# Nanobody variants against translation initiation factor IF-3

The target is translation initiation factor IF-3 from the Parcubacteria group.

Target sequence: MIKKPLFNNQIRAPRVRVIDEAGKQLGIISIQEALQTAKERNLDLIQVTERVEPPVCKLMDYGKYLYSEQKRARKEAKQQKSGQLKQIRISFVISAHDLETKAIQAGKFLKKGDKVKIEMRLRGREKSFGQLAREKMNKFLEILRNSVAIKIEREIKREPRGLTMIISKE

Starting nanobody binder, numbered sequentially rather than by an antibody scheme: ELQLVESGGGLVQAGGSLTVSCAASGFTVDNYWDHWSRQAPGKERELVATIDKGGDTEYADTVKGRFTISRDNAKNTLYLQMNSLKPEDTAMYYCARFDLSPGYRLYWGQGTQVTVSG

Structure prediction before any mutation:
Amino acid sequence: MIKKPLFNNQIRAPRVRVIDEAGKQLGIISIQEALQTAKERNLDLIQVTERVEPPVCKLMDYGKYLYSEQKRARKEAKQQKSGQLKQIRISFVISAHDLETKAIQAGKFLKKGDKVKIEMRLRGREKSFGQLAREKMNKFLEILRNSVAIKIEREIKREPRGLTMIISKE
Amino acid sequence: ELQLVESGGGLVQAGGSLTVSCAASGFTVDNYWDHWSRQAPGKERELVATIDKGGDTEYADTVKGRFTISRDNAKNTLYLQMNSLKPEDTAMYYCARFDLSPGYRLYWGQGTQVTVSG
Repeated sequence: MIKKPLFNNQIRAPRVRVIDEAGKQLGIISIQEALQTAKERNLDLIQVTERVEPPVCKLMDYGKYLYSEQKRARKEAKQQKSGQLKQIRISFVISAHDLETKAIQAGKFLKKGDKVKIEMRLRGREKSFGQLAREKMNKFLEILRNSVAIKIEREIKREPRGLTMIISKE
Repeated sequence: ELQLVESGGGLVQAGGSLTVSCAASGFTVDNYWDHWSRQAPGKERELVATIDKGGDTEYADTVKGRFTISRDNAKNTLYLQMNSLKPEDTAMYYCARFDLSPGYRLYWGQGTQVTVSG
């Protein structure tokens, strides 16, 4: 959520401490002088404190301030929304029952907003059954889609130890 | 984690001296405007000493000549040296750091109490 500070003619205090665009303090001056300085520099006067006497204001383009705040808030929301990356390992020889159990577990992670890395470890001769391993991964996804809409973040990838993929809730 | 922690407050007799400090952690390079503010019960917070990005300092008239703000960027620490203390200086002292990057974030410490008896 973007907090909108008081700026320009919204500032009620008769005197303010001003910090210029380069971070140099200009001292305590009247609001009229501060607004004039902002106008001369083609900038806005933005109040950055709420309950401090005298109030502190910064010279900056208000649009740039809002853009920077919007970008930061979006980044923070994305980090929190992404949650953690959880790993679910399934064996090549996994039973249908155990596969369903793993899918239920993955579904719980996805519903919490986590991403899930699904790893099928292939050992020995299992490494020669890549198509069958892919089919089992797809069956896992089929079971999972019965309970949650998923988005594939990274398609099935062959790695030295087996197959991996990364999914999230759509 | 961005954090400001004040220390060094205490009880001091009138006419005495005291240094309070503010340890900053988690902050990056020195793109900050910093200050000390104080708040006595029932009053608004008052800016008492400020230091800008370039190191220029300014003081409230009530403390000018008695207080000195300084900043050690290598230790990431802000100081307030208070001399010739008066009972009127009794307050909770807060350090604050204003991040000058676009978006402007103001960070506050928890405060340290200075009590001047006399």

All structures and outcomes are computed, not measured, with each effect judged from a predicted interface.

## Round 1: L100F and Y104R

Q: What do L100F and Y104R do together in the binder's CDR3 loop?

A: The variant is predicted to bind worse than the start, which remains the running best. Binder L100 originally rests against target G23 and K58, and binder Y104 against target K58, M60 and Y65. Neither replacement can be placed reliably. Arginine may be unwelcome beside the positive K58, but the two effects cannot be separated.

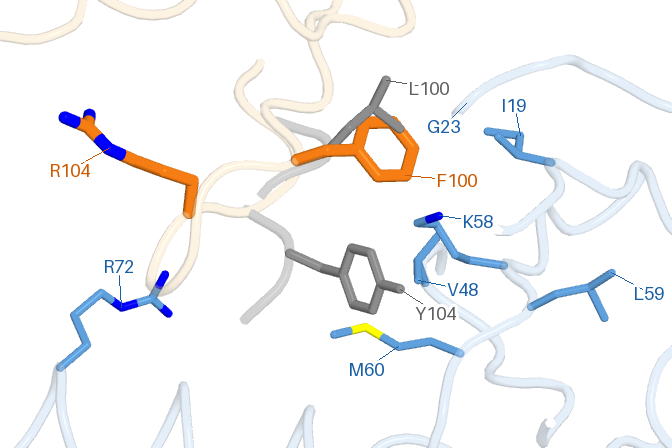
L100F and Y104R, overlaid on the earlier pose near target G23, K58 and M60, with old side chains gray, new ones orange and target residues blue. Here and below, any dashes link polar atoms that lie close in one sampled model; the text follows the consensus of the predictions, so the two can differ.

## Round 2: Y104F

Q: What happens when Y104F removes the tyrosine's hydroxyl?

A: Predicted binding improves, and this becomes the running best. The ring keeps target K58 and Y65 as neighbors and trades M60 for V48. A wholly nonpolar ring probably suits this largely hydrophobic patch better.

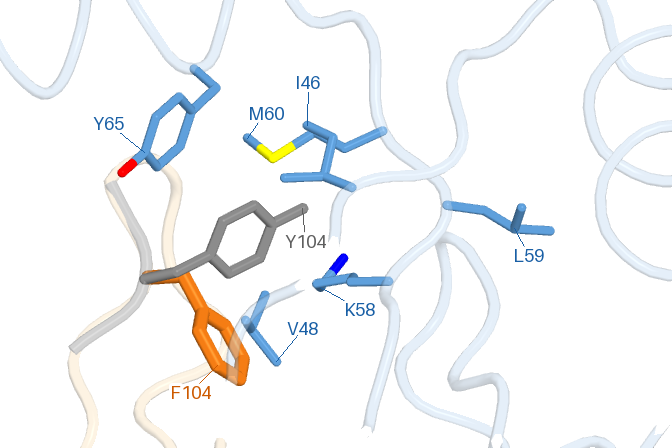
Y104F among target V48, K58, M60 and Y65.

## Round 3: R105W

Q: How does R105W, an aromatic in place of a CDR3 charge, fare?

A: It is predicted to bind worse and is set aside. Binder R105 forms salt bridges with E69 and E76 on a target helix, while lying against the like-charged target R72. Tryptophan contacts target S68 and R72, which apparently does not repay the lost charge pairs.

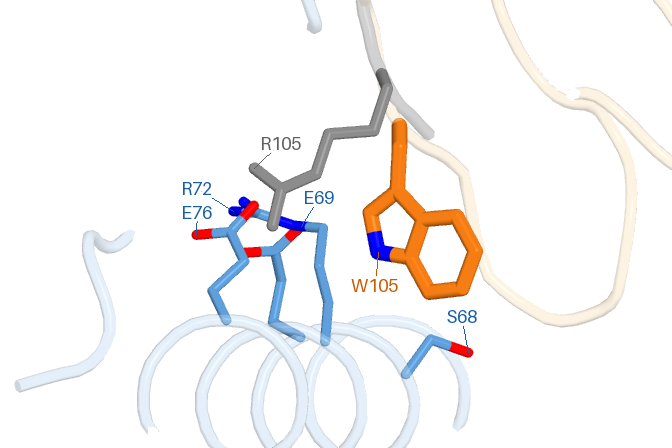
R105W beside target S68, E69, R72 and E76.

## Round 4: T50V

Q: Does T50V, a CDR2 edit that preserves size, matter?

A: Yes, the variant is predicted to bind worse, so threonine stays. Both side chains touch target R17, but valine lacks the hydroxyl that hydrogen-bonds to target Q25. Binder W33 also loses its hydrogen bond and packing with Q25. A new backbone hydrogen bond from binder F104 to target R72 seems too little compensation.

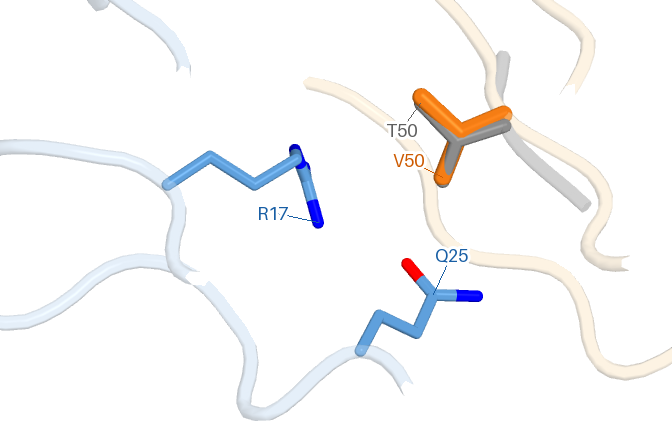
T50V with target R17 and Q25.

## Round 5: D52T and R105Y

Q: What follows from pairing D52T in CDR2 with R105Y?

A: Predicted binding is far worse, and neither edit is kept. Binder D52 lies against target K24 and Q25 and hydrogen-bonds to the Q25 backbone, while binder R105 pairs with target E69 and E76. The new residues have no dependable placement. Losing either charge could contribute.

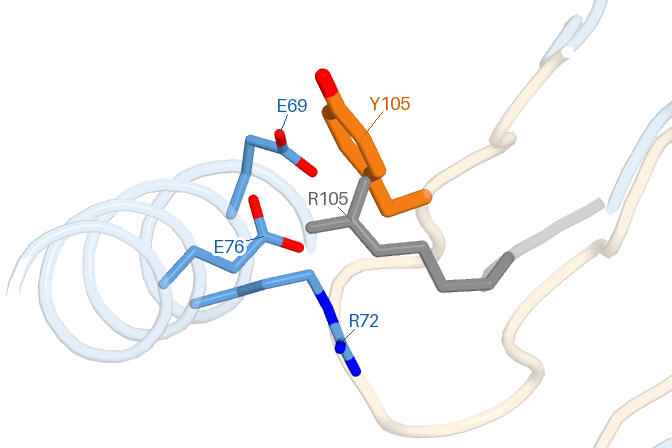
R105Y near target E69, R72 and E76.

## Round 6: R105T

Q: What about R105T, which puts in a small polar side chain?

A: This variant is predicted to bind worse than the running best and is dropped. The salt bridges to target E69 and E76 vanish, and threonine makes no lasting contact. Together with R105W, this suggests that the position needs both reach and positive charge.

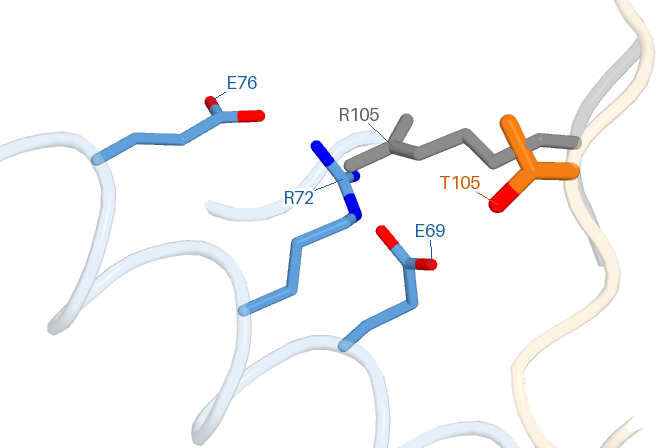
R105T with target E69, R72 and E76.

## Round 7: D52N

Q: How does D52N, from acid to amide, compare?

A: It is predicted to bind far worse, so aspartate remains. Where D52 sits against target K24 and bonds to the Q25 backbone, asparagine cannot be positioned with confidence. Since their shapes are similar, the carboxylate probably matters, perhaps as a hydrogen-bond acceptor near the positive K24.

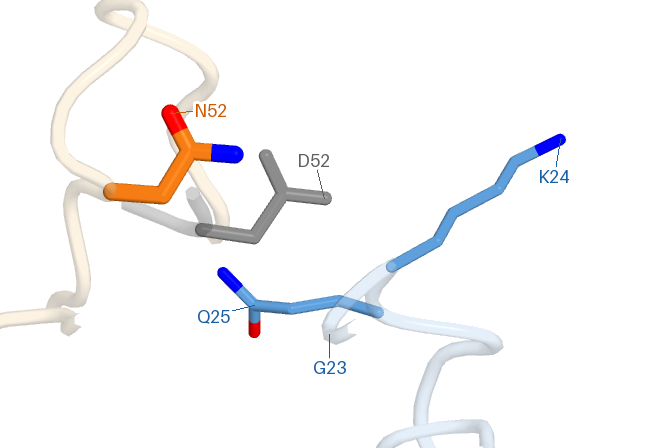
D52N beside target G23, K24 and Q25.

## Round 8: D52R and D56N

Q: What if D52R and D56N replace two CDR2 aspartates?

A: Far worse binding is predicted, and the running best stands. Binder D52 and D56 both hydrogen-bond to target Q25, the latter through its own backbone. The variant's pose is uncertain. Arginine could repel target K24, though the share due to D56N is unknown.

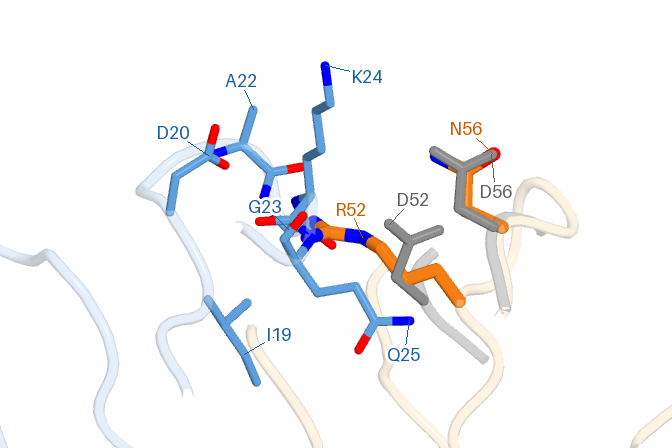
D52R and D56N, overlaid on the earlier pose near target G23, K24 and Q25.

## Round 9: P102G

Q: What does P102G do in CDR3?

A: The design is predicted to bind worse, and proline is retained. Binder P102 leans on target M60 and K64, whereas glycine finds no steady partner. Besides removing nonpolar surface, the edit may loosen the loop.

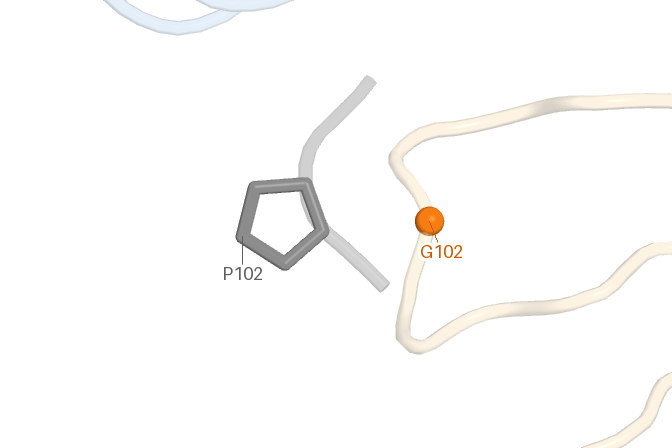
P102G, with the old binder overlaid on the new pose and no target residue near enough to draw.

## Round 10: K53F and F98L

Q: How do K53F in CDR2 and F98L in CDR3 fare together?

A: The pair is predicted to bind better, and both edits enter the running best. Binder position 53 only grazes target A22 and G23, before and after. Binder F98 contacts target I19 and V48, while leucine keeps only V48. These contacts do not explain the gain, and this round alone cannot assign it to either edit.

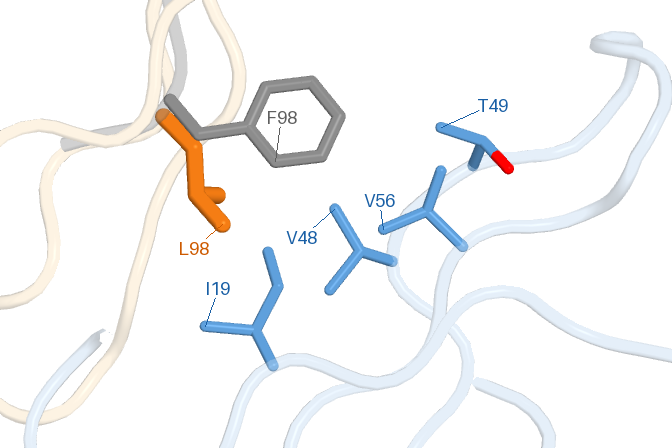
F98L among target I19, V48, T49 and V56.

## Round 11: D52S and D56Y

Q: What is the effect of D52S with D56Y?

A: Modelled binding is far worse, so both are discarded. The two aspartates hydrogen-bond to target Q25, but their replacements have no trustworthy pose. This fits a need for aspartate at binder position 52, although the bulky tyrosine may also contribute.

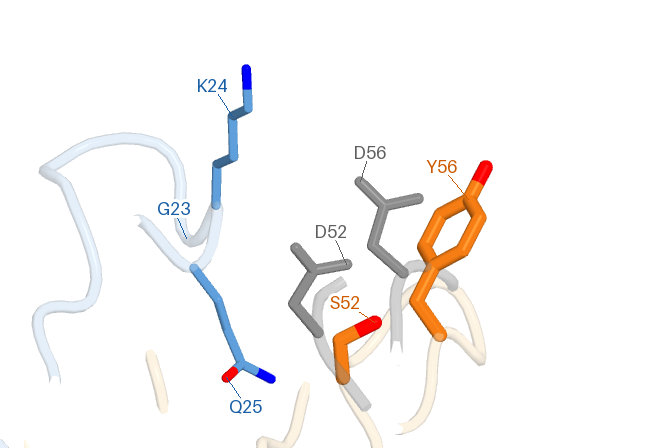
D52S and D56Y near target G23, K24 and Q25.

## Round 12: F104G and L106E

Q: Where do the CDR3 edits F104G and L106E leave the design?

A: It is predicted to bind worse, and neither edit carries forward. In the running best, binder F104 nestles among target I46, V48, K58, M60 and Y65; glycine merely brushes Y65 and R72. Glutamate at binder position 106 keeps leucine's contact with target T49 but loses V48. Farther away, binder L47 loses its backbone hydrogen bond with target E53, among other shifts. Reduced hydrophobic packing is a likely cause, with neither edit isolated.

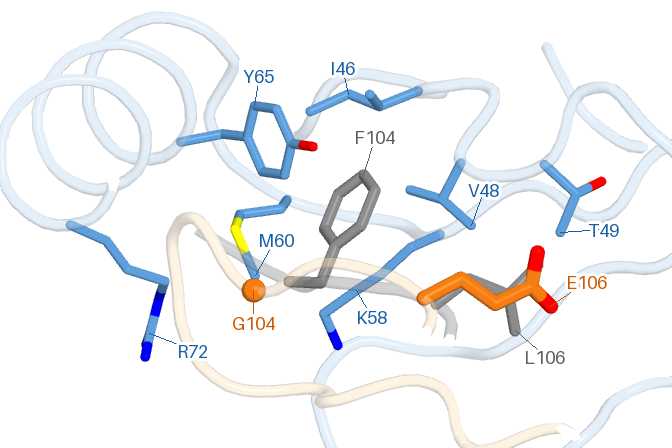
F104G and L106E with target I46, V48, T49, K58, M60, Y65 and R72.

## Round 13: F53K

Q: What happens when F53K restores lysine while L98 stays?

A: Better binding is predicted, making this the running best. Phenylalanine scarcely reaches target A22 and G23, whereas lysine settles against G23 with a backbone-to-backbone hydrogen bond. Its side chain may help indirectly, through loop shape. This design differs from that of round 2 only by F98L and ranks above it, which supports leucine as the useful edit in round 10.

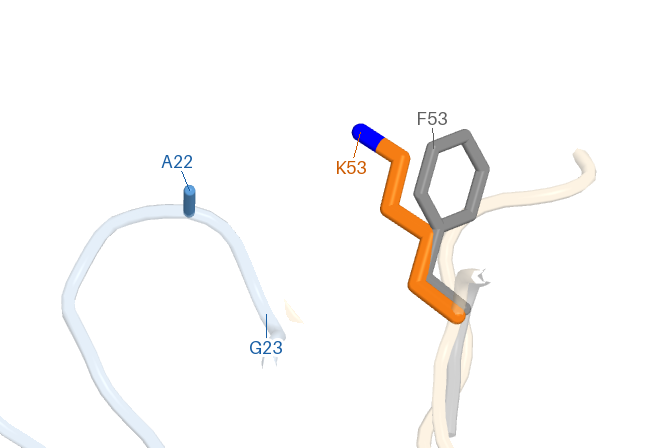
F53K beside target A22 and G23.

## Round 14: T50L

Q: How does T50L, a larger nonpolar side chain, compare?

A: It is predicted to bind far worse and is not kept. Leucine touches target R17 and Q25 but cannot make threonine's hydrogen bond to Q25. Binder W33 and D56 lose their bonds to Q25 too, and binder R105 loses its salt bridge with target E76. As with valine, the missing hydroxyl probably matters, and extra bulk may deepen the disruption.

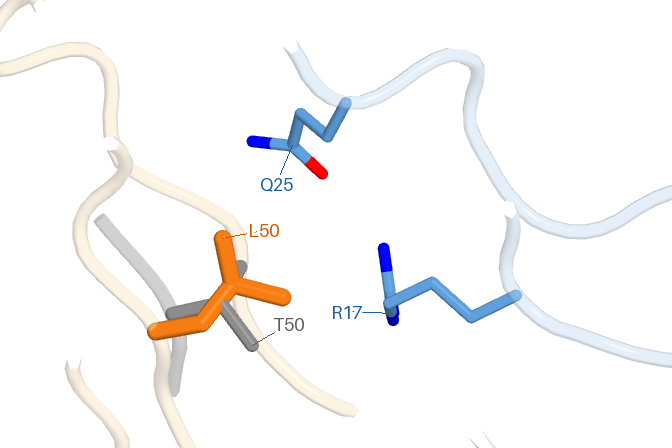
T50L with target R17 and Q25.

## Round 15: W33Q

Q: What does W33Q do in CDR1?

A: The prediction is far worse binding, so tryptophan stays. Binder W33 covers target R17, I19 and V56 and hydrogen-bonds to Q25. Glutamine keeps only I19 and the hydrogen bond, while binder D52 loses its bond to the target Q25 backbone. Despite some new packing elsewhere, the broad ring appears hard to replace.

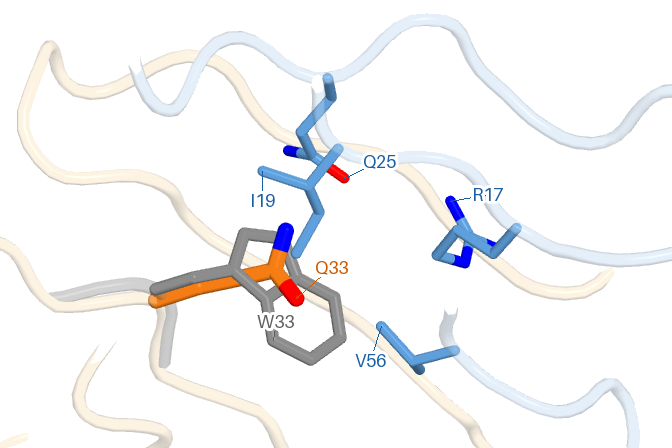
W33Q among target R17, I19, Q25 and V56.

## The overall best design

The round 13 design carries F98L and Y104F. It is predicted to bind far better than the start, with moderate confidence in the modelled interface.

Final sequence: ELQLVESGGGLVQAGGSLTVSCAASGFTVDNYWDHWSRQAPGKERELVATIDKGGDTEYADTVKGRFTISRDNAKNTLYLQMNSLKPEDTAMYYCARLDLSPGFRLYWGQGTQVTVSG

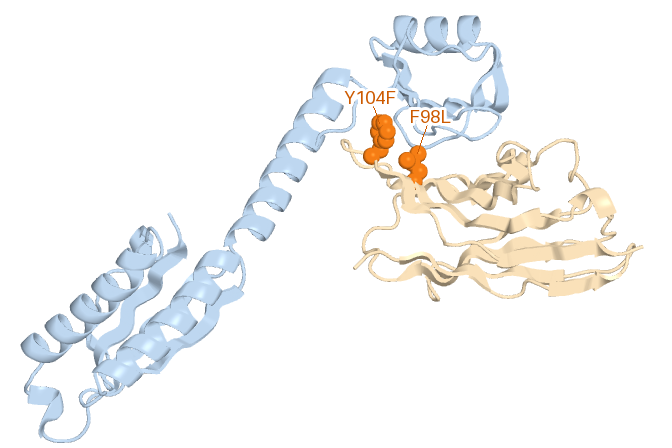
The final complex, with the target pale blue, the binder pale orange and the F98L and Y104F side chains as orange spheres.

## What this target wants from a binder

Around target Q25, the predictions favor a closely fitted hydrogen-bond network: a broad tryptophan at binder position 33, a small hydroxyl-bearing threonine at 50 and aspartate at 52. Lysine is preferred to phenylalanine at 53.

Over target V48, K58, M60 and their neighbors, they favor nonpolar CDR3 residues: leucine at 98, proline at 102 and phenylalanine at 104. Binder R105 supplies a long, positive side chain for target E69 and E76. The salt bridge from binder E58 to target R17 and the framework's backbone bonds to target E53 also appear in the final model, though no edit tests them directly.

Above all, the predictions argue against replacing binder D52, putting a bulky nonpolar residue at 50 or giving up the ring at 33. They also disfavor losing the hydroxyl at 50, the proline at 102 or the positive charge at 105.